Antibody variants against an ArsR-type helix-turn-helix protein

A lone tryptophan sits on a helix at one edge of the binding site on this target, a bacterial HTH arsR-type domain-containing protein. The site continues across small side chains and exposed backbone to tyrosines on a strand.

Target: MRLLADPTRIKILWALLQCETSVACLAGVVGAAPAAVSQHLGKLRLAGLVESRRVGSYIYYTAESPRVRALLAEALNQSQFIQQVAGRQS

Starting antibody Fv: VH: EVQLVQSGAEVKKPGESLKISCKGSGYTSTFDVIGWVRQMPGKGLEWMGIIFLTLNVTRYSPSFQGQVTISADKSITTAYLQWSSLKASDTAMYYCARSGDNMIYDYWGQGTLVTVSS VL: DIVMTQTPLSSPVTLGQPASISCRSSQSLLYSDGNTHLSWLQQRPGQPPRLLIYDVSNRESGVPDRFSGSGAGTDFTLKISRVEAEDVGVYYCMQNYNGLGTFGGGTKVEIK

Backbone model:
Amino acid sequence: MRLLADPTRIKILWALLQCETSVACLAGVVGAAPAAVSQHLGKLRLAGLVESRRVGSYIYYTAESPRVRALLAEALNQSQFIQQVAGRQS
Amino acid sequence: EVQLVQSGAEVKKPGESLKISCKGSGYTSTFDVIGWVRQMPGKGLEWMGIIFLTLNVTRYSPSFQGQVTISADKSITTAYLQWSSLKASDTAMYYCARSGDNMIYDYWGQGTLVTVSS
Amino acid sequence: DIVMTQTPLSSPVTLGQPASISCRSSQSLLYSDGNTHLSWLQQRPGQPPRLLIYDVSNRESGVPDRFSGSGAGTDFTLKISRVEAEDVGVYYCMQNYNGLGTFGGGTKVEIK
């Protein structure tokens, strides 16, 4: 849950559920520097949420799909709950 | 193999709207990125923005943010570049370019000439 | 924005002689994994751009081996070992470090 407090990490995981991809592509998707993306991926890898493999000179990342789907579903439920409890209907 | 075919040349007046297209075929990857590039007459190349087709995520160069709209219809593998109100300074050649998941733009469209004159 | 500075602006060359084009970025293009996202494009007269070199030194399929790229960090070079008539055109370096790129100003190669 704490891993998903950062919107950038949510976007990274969401992208990786769609397909395996590189740091370069993820940097483009999230609009962040490659070093920042790599730091997020390091934390996600330590948490067992992503894996990497080298293909030639590129490193590609994949999501551990069952764990990632469960985490994103929990984050979505928390977001809907927070909106409901806040009671705002602007 | 992979081909990008752009819509035909346009002659417009200032203030008119315009939407041009870039249709891809022969794709071998599901994670395609389409970028739009402007070349003003006698000038160099400028990135305008990119769209990640599968994710429907769009990024704009700062000088083009708010000036154009990039969109896509991935059911027909087509990206679009759109102006709500053209200016004479929009007269240029517009190219689309494609990258797979490695961010290498290896395929380029033939170009769409847009002429905006009173 | 990453500024790409390209020199020379024009390179008139005798057929069969070499040409060398320089490109400098306003910051390092090196990724932590060792890759550098620097490309070279060719635009022949009246044609769309064409990818020649990617990742500093890798020739795209179908590009003759007289084209070579080199460099590191902020300084990059495109060389044509023996210029042929078909090499006339404008050459651009391009970076896409954060996925969204910028181009150098272009170098016109022409036969003198």

Every structure and binding verdict here comes from computation, not experiment. Numbering is sequential along each chain. Each step is made on the baseline, the best design so far, and compared with it.

Step 1. Light-chain H37 rests on target A24, and light-chain Y54, in the framework, grazes target Y58. Does H37F + Y54W make the antibody stick better? No, predicted binding is worse. No reliable pose emerges, so contacts cannot explain the loss.

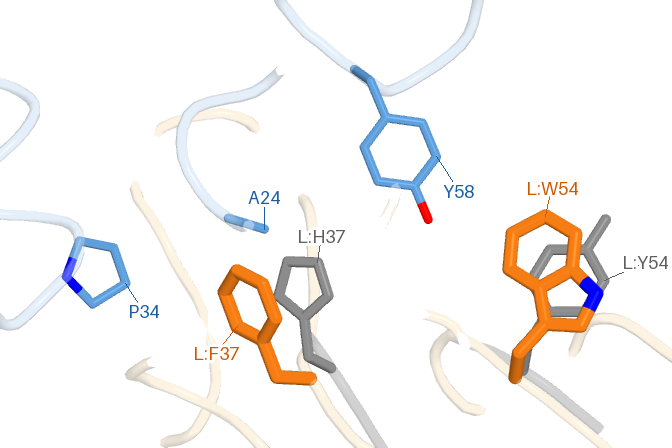
Light-chain H37F + Y54W near target A24, P34 and Y58, with old side chains gray, new ones orange and target residues blue. Here and below, any dashes link polar atoms that lie close in one sampled model; the text goes by what most predictions agree on, which may be fewer bonds.

Step 2. Heavy-chain F31 contacts target C19 and C25, while heavy-chain D101 meets target Y60 and hydrogen-bonds through its backbone to S22. Is F31M + D101L favourable or unfavourable? Favourable, by prediction, and it becomes the baseline. The methionine keeps only target C19. The leucine retains the aspartate's contacts and adds target E20 and T21. Removing a negative charge beside E20 may help, though neither replacement is tested alone.

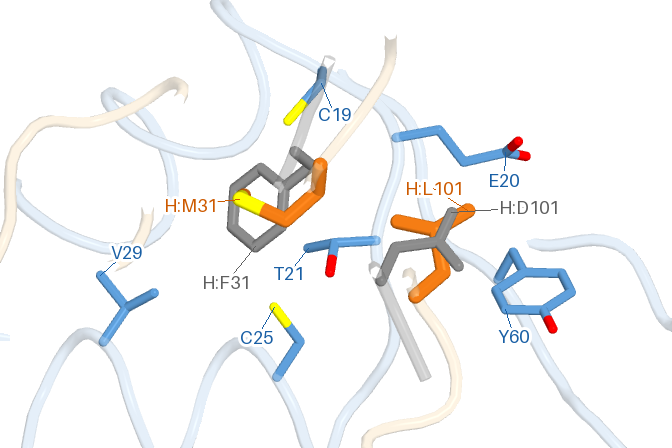
Heavy-chain F31M + D101L near target C19, E20, T21 and Y60.

Step 3. Heavy-chain T30 brushes target C19, and light-chain D55 hydrogen-bonds to target Y58. After T30L + D55L, how does the antibody compare with the baseline? It is predicted to bind far worse, with no dependable placement. Leucine cannot hydrogen-bond to a tyrosine hydroxyl, which may account for part of the loss.

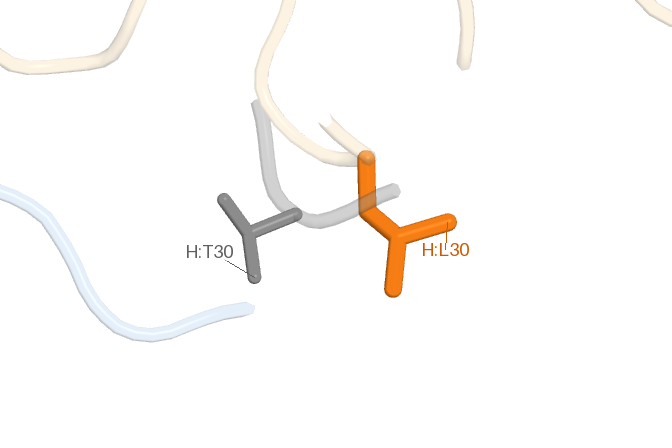
Heavy-chain T30L, overlaid on the baseline pose.

Step 4. Heavy-chain L55 touches target W14, A15, Q18 and V29, heavy-chain V57 touches target W14 and V29, and light-chain Y97 lies against target P34. How does L55W + V57I + Y97I alter recognition? Modelled recognition improves, and all three carry forward. The tryptophan keeps the leucine's partners, adds target C19, T21 and C25, and hydrogen-bonds to the A15 backbone. Heavy-chain I57 retains only target V29, and light-chain I97 scarcely reaches target P34. The broad indole ring, with its NH donor, is a plausible but unisolated source of the gain.

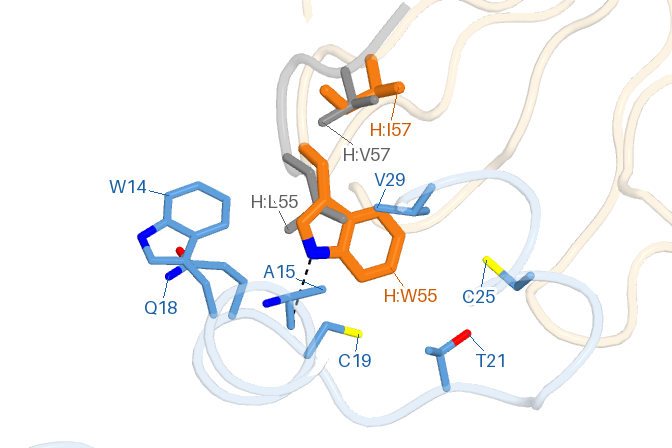
Heavy-chain L55W + V57I near target W14, A15, Q18 and V29.

Step 5. Light-chain Y31 contacts target A24 and P34, light-chain N35 hydrogen-bonds to the target S57 backbone, and light-chain N98 skims target G28 and A32 through P34. Does Y31W + N35I + N98V tighten binding? No, computed binding is worse. The tryptophan and valine meet target P34, and the isoleucine meets S57 and Y58. This packing may not repay the lost hydrogen bond and A24 contact.

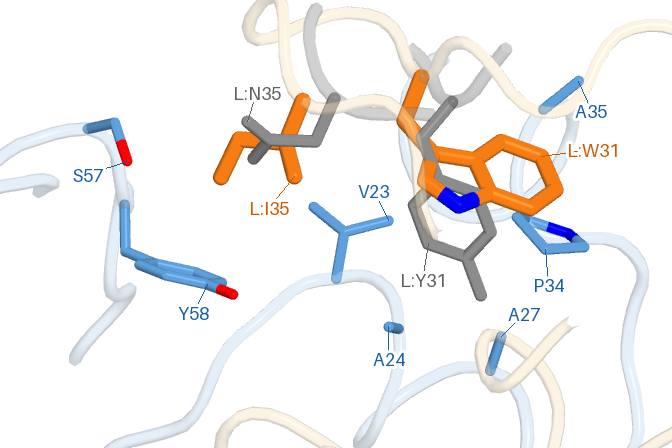
Light-chain Y31W + N35I near target A24, P34, S57 and Y58.

Step 6. Heavy-chain W55 spans the target patch around A15 and C25, while heavy-chain I57 touches target V29. Is W55I + I57A favourable or unfavourable? Strongly unfavourable in the prediction, and the pose is uncertain. The smaller side chains probably leave the patch underfilled, and neither can supply the indole's hydrogen bond.

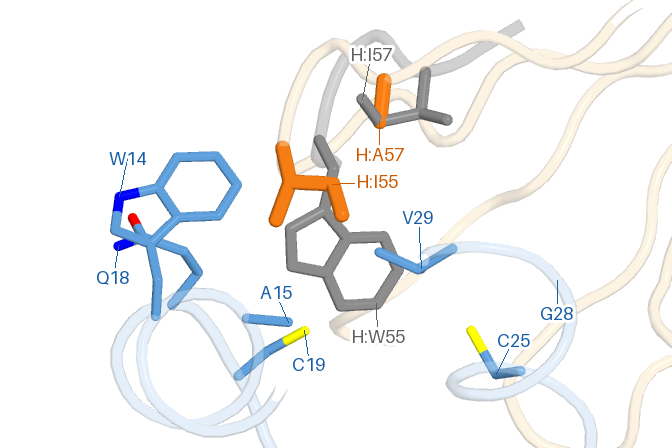
Heavy-chain W55I + I57A near target W14, A15, C25 and V29.

Step 7. Heavy-chain F52 covers target C25, G28 and V29, heavy-chain T54 grazes target Q18 and C19, and heavy-chain R59 hydrogen-bonds to the target backbone at G28 and V29. How does F52E + T54Y + R59N compare with the baseline? It is expected to bind far worse, and has no trustworthy pose. A charge on a nonpolar patch and a shortened donor could both contribute.

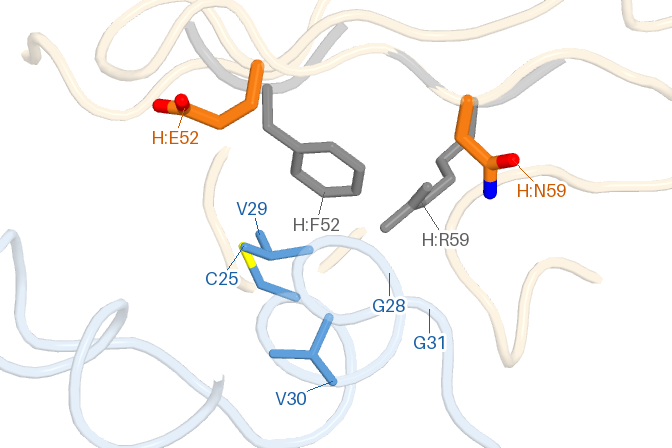
Heavy-chain F52E + R59N, overlaid on the baseline pose near target C25, G28 and V29.

Step 8. Heavy-chain M103 lies on target A24 and C25, and light-chain S32 hydrogen-bonds to target S38. What does M103D + S32L do to recognition? Predicted recognition worsens sharply. The aspartate hardly reaches the methionine's partners, the leucine trades the hydrogen bond for contact with target A35, and heavy-chain I104 loses target Y58. A short, charged side chain probably suits the nonpolar helix surface poorly.

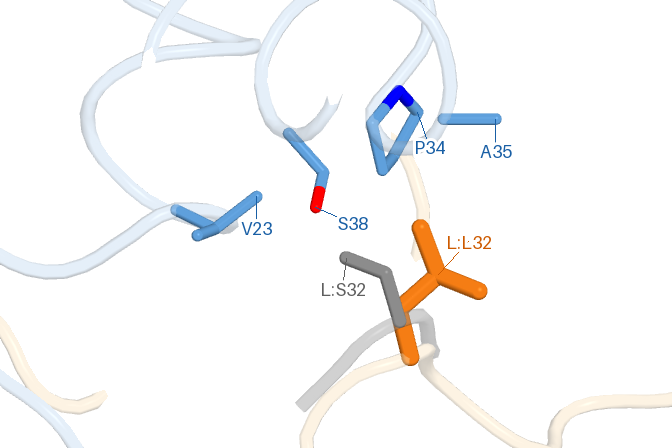
Light-chain S32L near target A35 and S38.

Step 9. Heavy-chain R59 bonds to target G28 and V29, light-chain S32 bonds to target S38, and light-chain H37 now only brushes target A24. Does R59G + S32N + H37V make the antibody stick better? No, predicted binding is far worse. Glycine forfeits the arginine's hydrogen bonds, but without a reliable pose the cause stays open.

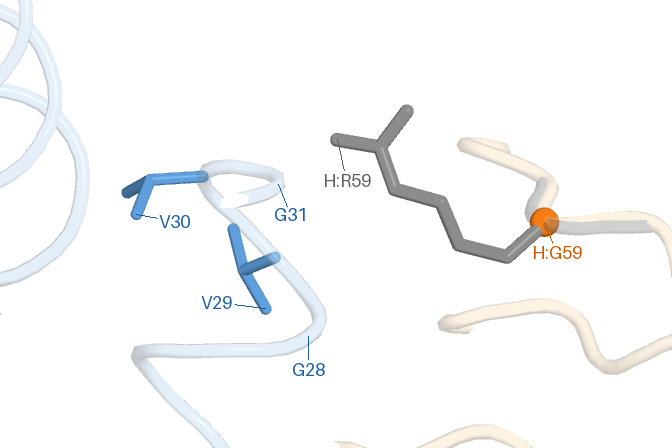
Heavy-chain R59G, overlaid on the baseline pose near target G28 and V29.

Step 10. Light-chain S32 hydrogen-bonds to target S38, and light-chain I97 grazes target P34. Is S32D + I97Y favourable or unfavourable? Favourable, as modelled, and this becomes the baseline. The aspartate rests against target S38 without the hydrogen bond, the restored tyrosine covers P34, and light-chain N35 gains target Y58. Aromatic rings pair well with proline, which may contribute.

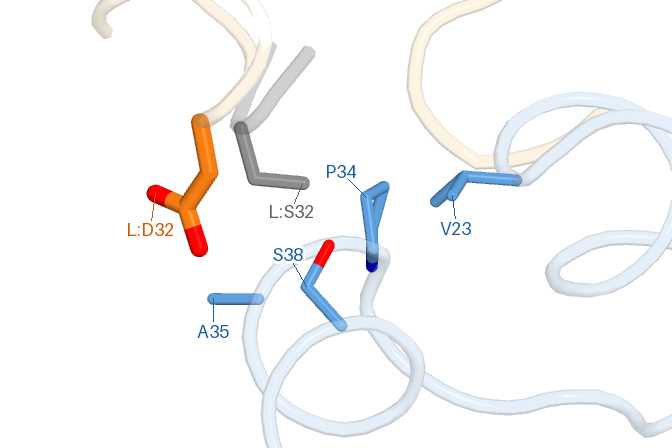
Light-chain S32D near target P34, A35 and S38.

Step 11. Heavy-chain R59 bonds to target G28 and V29, while heavy-chain L101 touches target T21 and bonds through its backbone to S22. After R59T + L101D, how does the antibody compare with the baseline? Its computed binding is far worse. The threonine only skims target G28. The aspartate keeps the S22 bond and adds one to target Y60, which apparently cannot offset losing the arginine, returning a charge near target E20, or both.

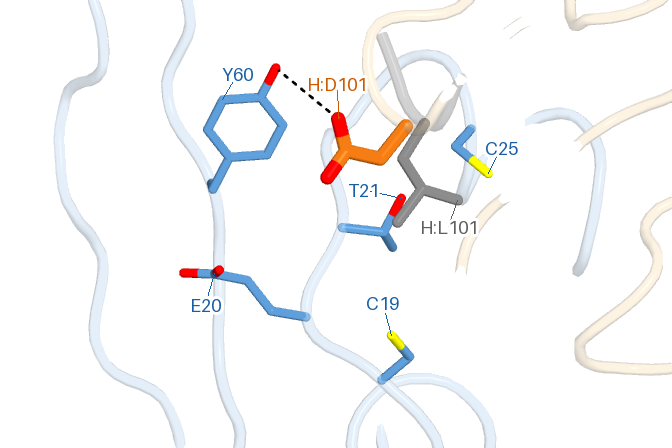
Heavy-chain L101D near target E20, T21 and Y60.

Step 12. With heavy-chain R59 holding the same target backbone and light-chain D32 against target S38, how does R59K + D32I alter recognition? It worsens greatly in the model. The lysine makes only glancing contacts and loses the hydrogen bonds, while the isoleucine meets target A35 and S38. The missing bonds or a greasy group beside the polar serine could be responsible.

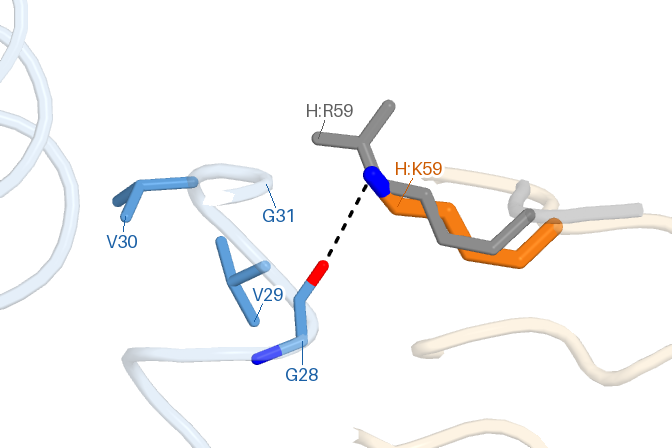
Heavy-chain R59K near target G28, V29 and G31.

Step 13. Heavy-chain R59 engages target G28 and V29, heavy-chain L101 engages target T21 and S22, and light-chain G99 brushes target G28. Does R59K + L101V + G99A tighten binding? No, predicted binding stays roughly level, and the baseline stands. The lysine again loses the hydrogen bonds, and the alanine makes little contact. The valine keeps the leucine's contacts and adds target C25 and Y60. Either these companions compensate for lysine, or much of step 12's loss comes from light-chain D32I.

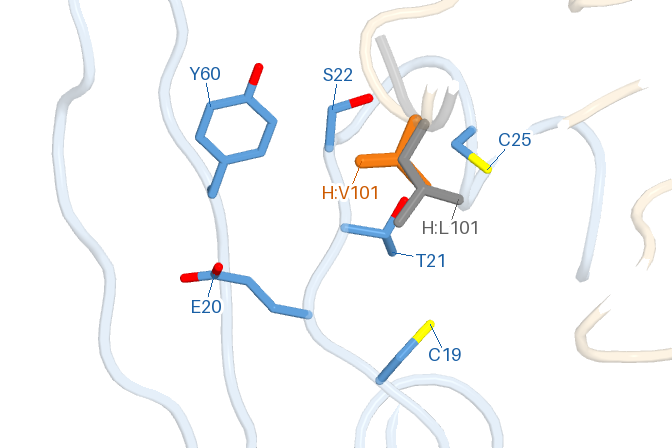
Heavy-chain L101V near target T21, S22, C25 and Y60.

Step 14. Heavy-chain F52 covers target C25, G28 and V29, and light-chain Y97 covers target P34. Is F52N + Y97F favourable or unfavourable? Very unfavourable, by prediction, with no settled pose. Glycine leaves a flat spot on the target helix, which a phenyl ring probably covers better than a small polar amide.

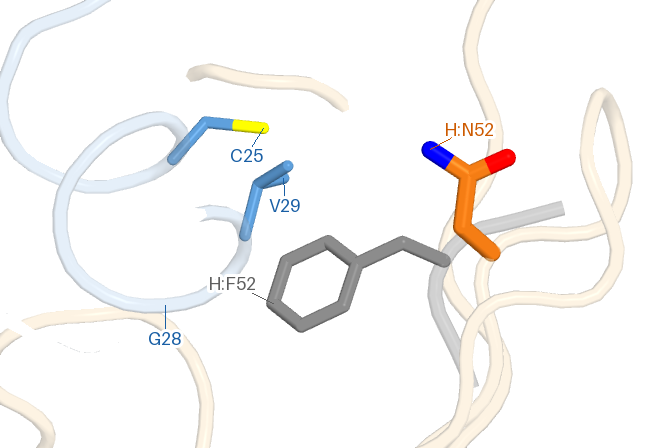
Heavy-chain F52N, overlaid on the baseline pose near target C25, G28 and V29.

Step 15. Light-chain Y97 sits on target P34, and light-chain N98 skims target G28, A33 and P34. How does Y97F + N98Y compare with the baseline? It is predicted to bind worse. Both rings touch target P34, but light-chain Y31 loses target A24 and light-chain N35 loses target Y58. Despite contacts gained elsewhere, crowding around the proline may displace the neighbouring loop.

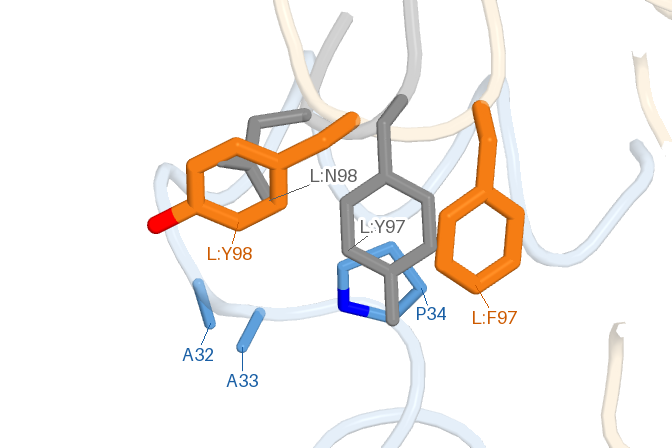
Light-chain Y97F + N98Y near target A32, A33 and P34.

Step 16. Heavy-chain F52 and W55 cover the target helices around A15, C25 and V29, while light-chain N35 engages target S57 and Y58. How does F52S + W55Y + N35F alter recognition? Computed recognition is far worse, and the antibody cannot be placed reliably. Reduced helix coverage and loss of the asparagine's hydrogen bond are plausible causes.

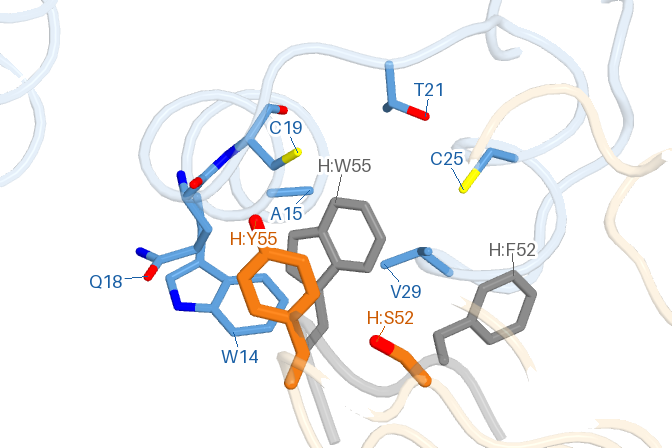
Heavy-chain F52S + W55Y, overlaid on the baseline pose near target W14, A15, C25 and V29.

Step 17. Heavy-chain W55 spans its patch and bonds to the target A15 backbone, while light-chain N98 grazes target G28, A33 and P34. Does W55L + N98T make the antibody stick better? No, predicted binding is worse. The leucine loses that bond along with target C19, T21 and C25, although the threonine gains a backbone-to-backbone bond with target G28. This fits the preference for tryptophan suggested by step 4.

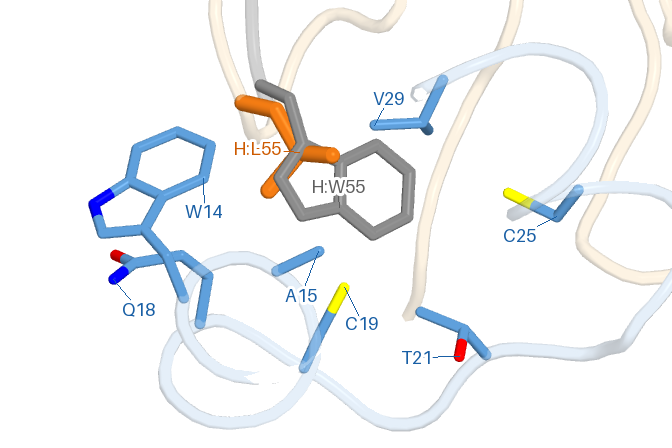
Heavy-chain W55L near target A15, C19, T21 and C25.

The best design is that of step 10, predicted to bind far better than the start, with a confidently modelled interface. It carries heavy-chain F31M + L55W + V57I + D101L and light-chain S32D.

Its sequence: VH: EVQLVQSGAEVKKPGESLKISCKGSGYTSTMDVIGWVRQMPGKGLEWMGIIFLTWNITRYSPSFQGQVTISADKSITTAYLQWSSLKASDTAMYYCARSGLNMIYDYWGQGTLVTVSS VL: DIVMTQTPLSSPVTLGQPASISCRSSQSLLYDDGNTHLSWLQQRPGQPPRLLIYDVSNRESGVPDRFSGSGAGTDFTLKISRVEAEDVGVYYCMQNYNGLGTFGGGTKVEIK

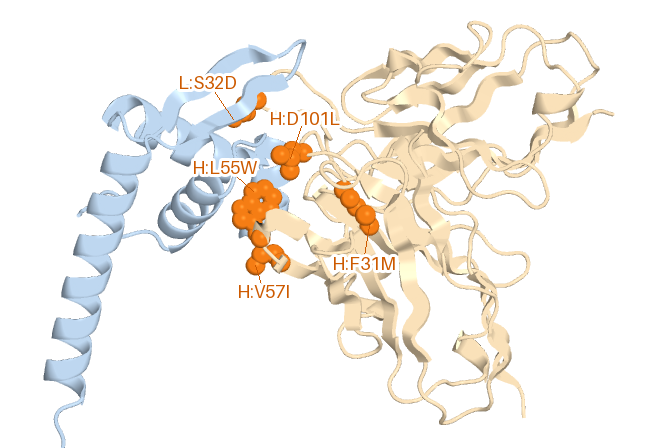
The final complex, with the target pale blue, the antibody pale orange and side chains that differ from the start as orange spheres.

What does this target want from a binder? Replacements always come in groups here, so preferences at single positions are inferences. On the heavy chain, the predictions favour nonpolar coverage: W55 across the helices and bonded to target A15, F52 over target G28, M103 on target A24 and C25, and leucine or valine at 101 beside target T21. Heavy-chain R59 supplies a long donor to the target backbone, though lysine is tolerated in one combination.

On the light chain, they favour tyrosines at 31 and 97 around target P34, a small polar residue at 32 beside target S38, and hydrogen-bonding side chains at 35 and 55 for target S57 and Y58. They disfavour making those polar positions greasy, crowding the proline, shrinking heavy-chain W55, or putting polar or charged groups at heavy-chain 52 and 103.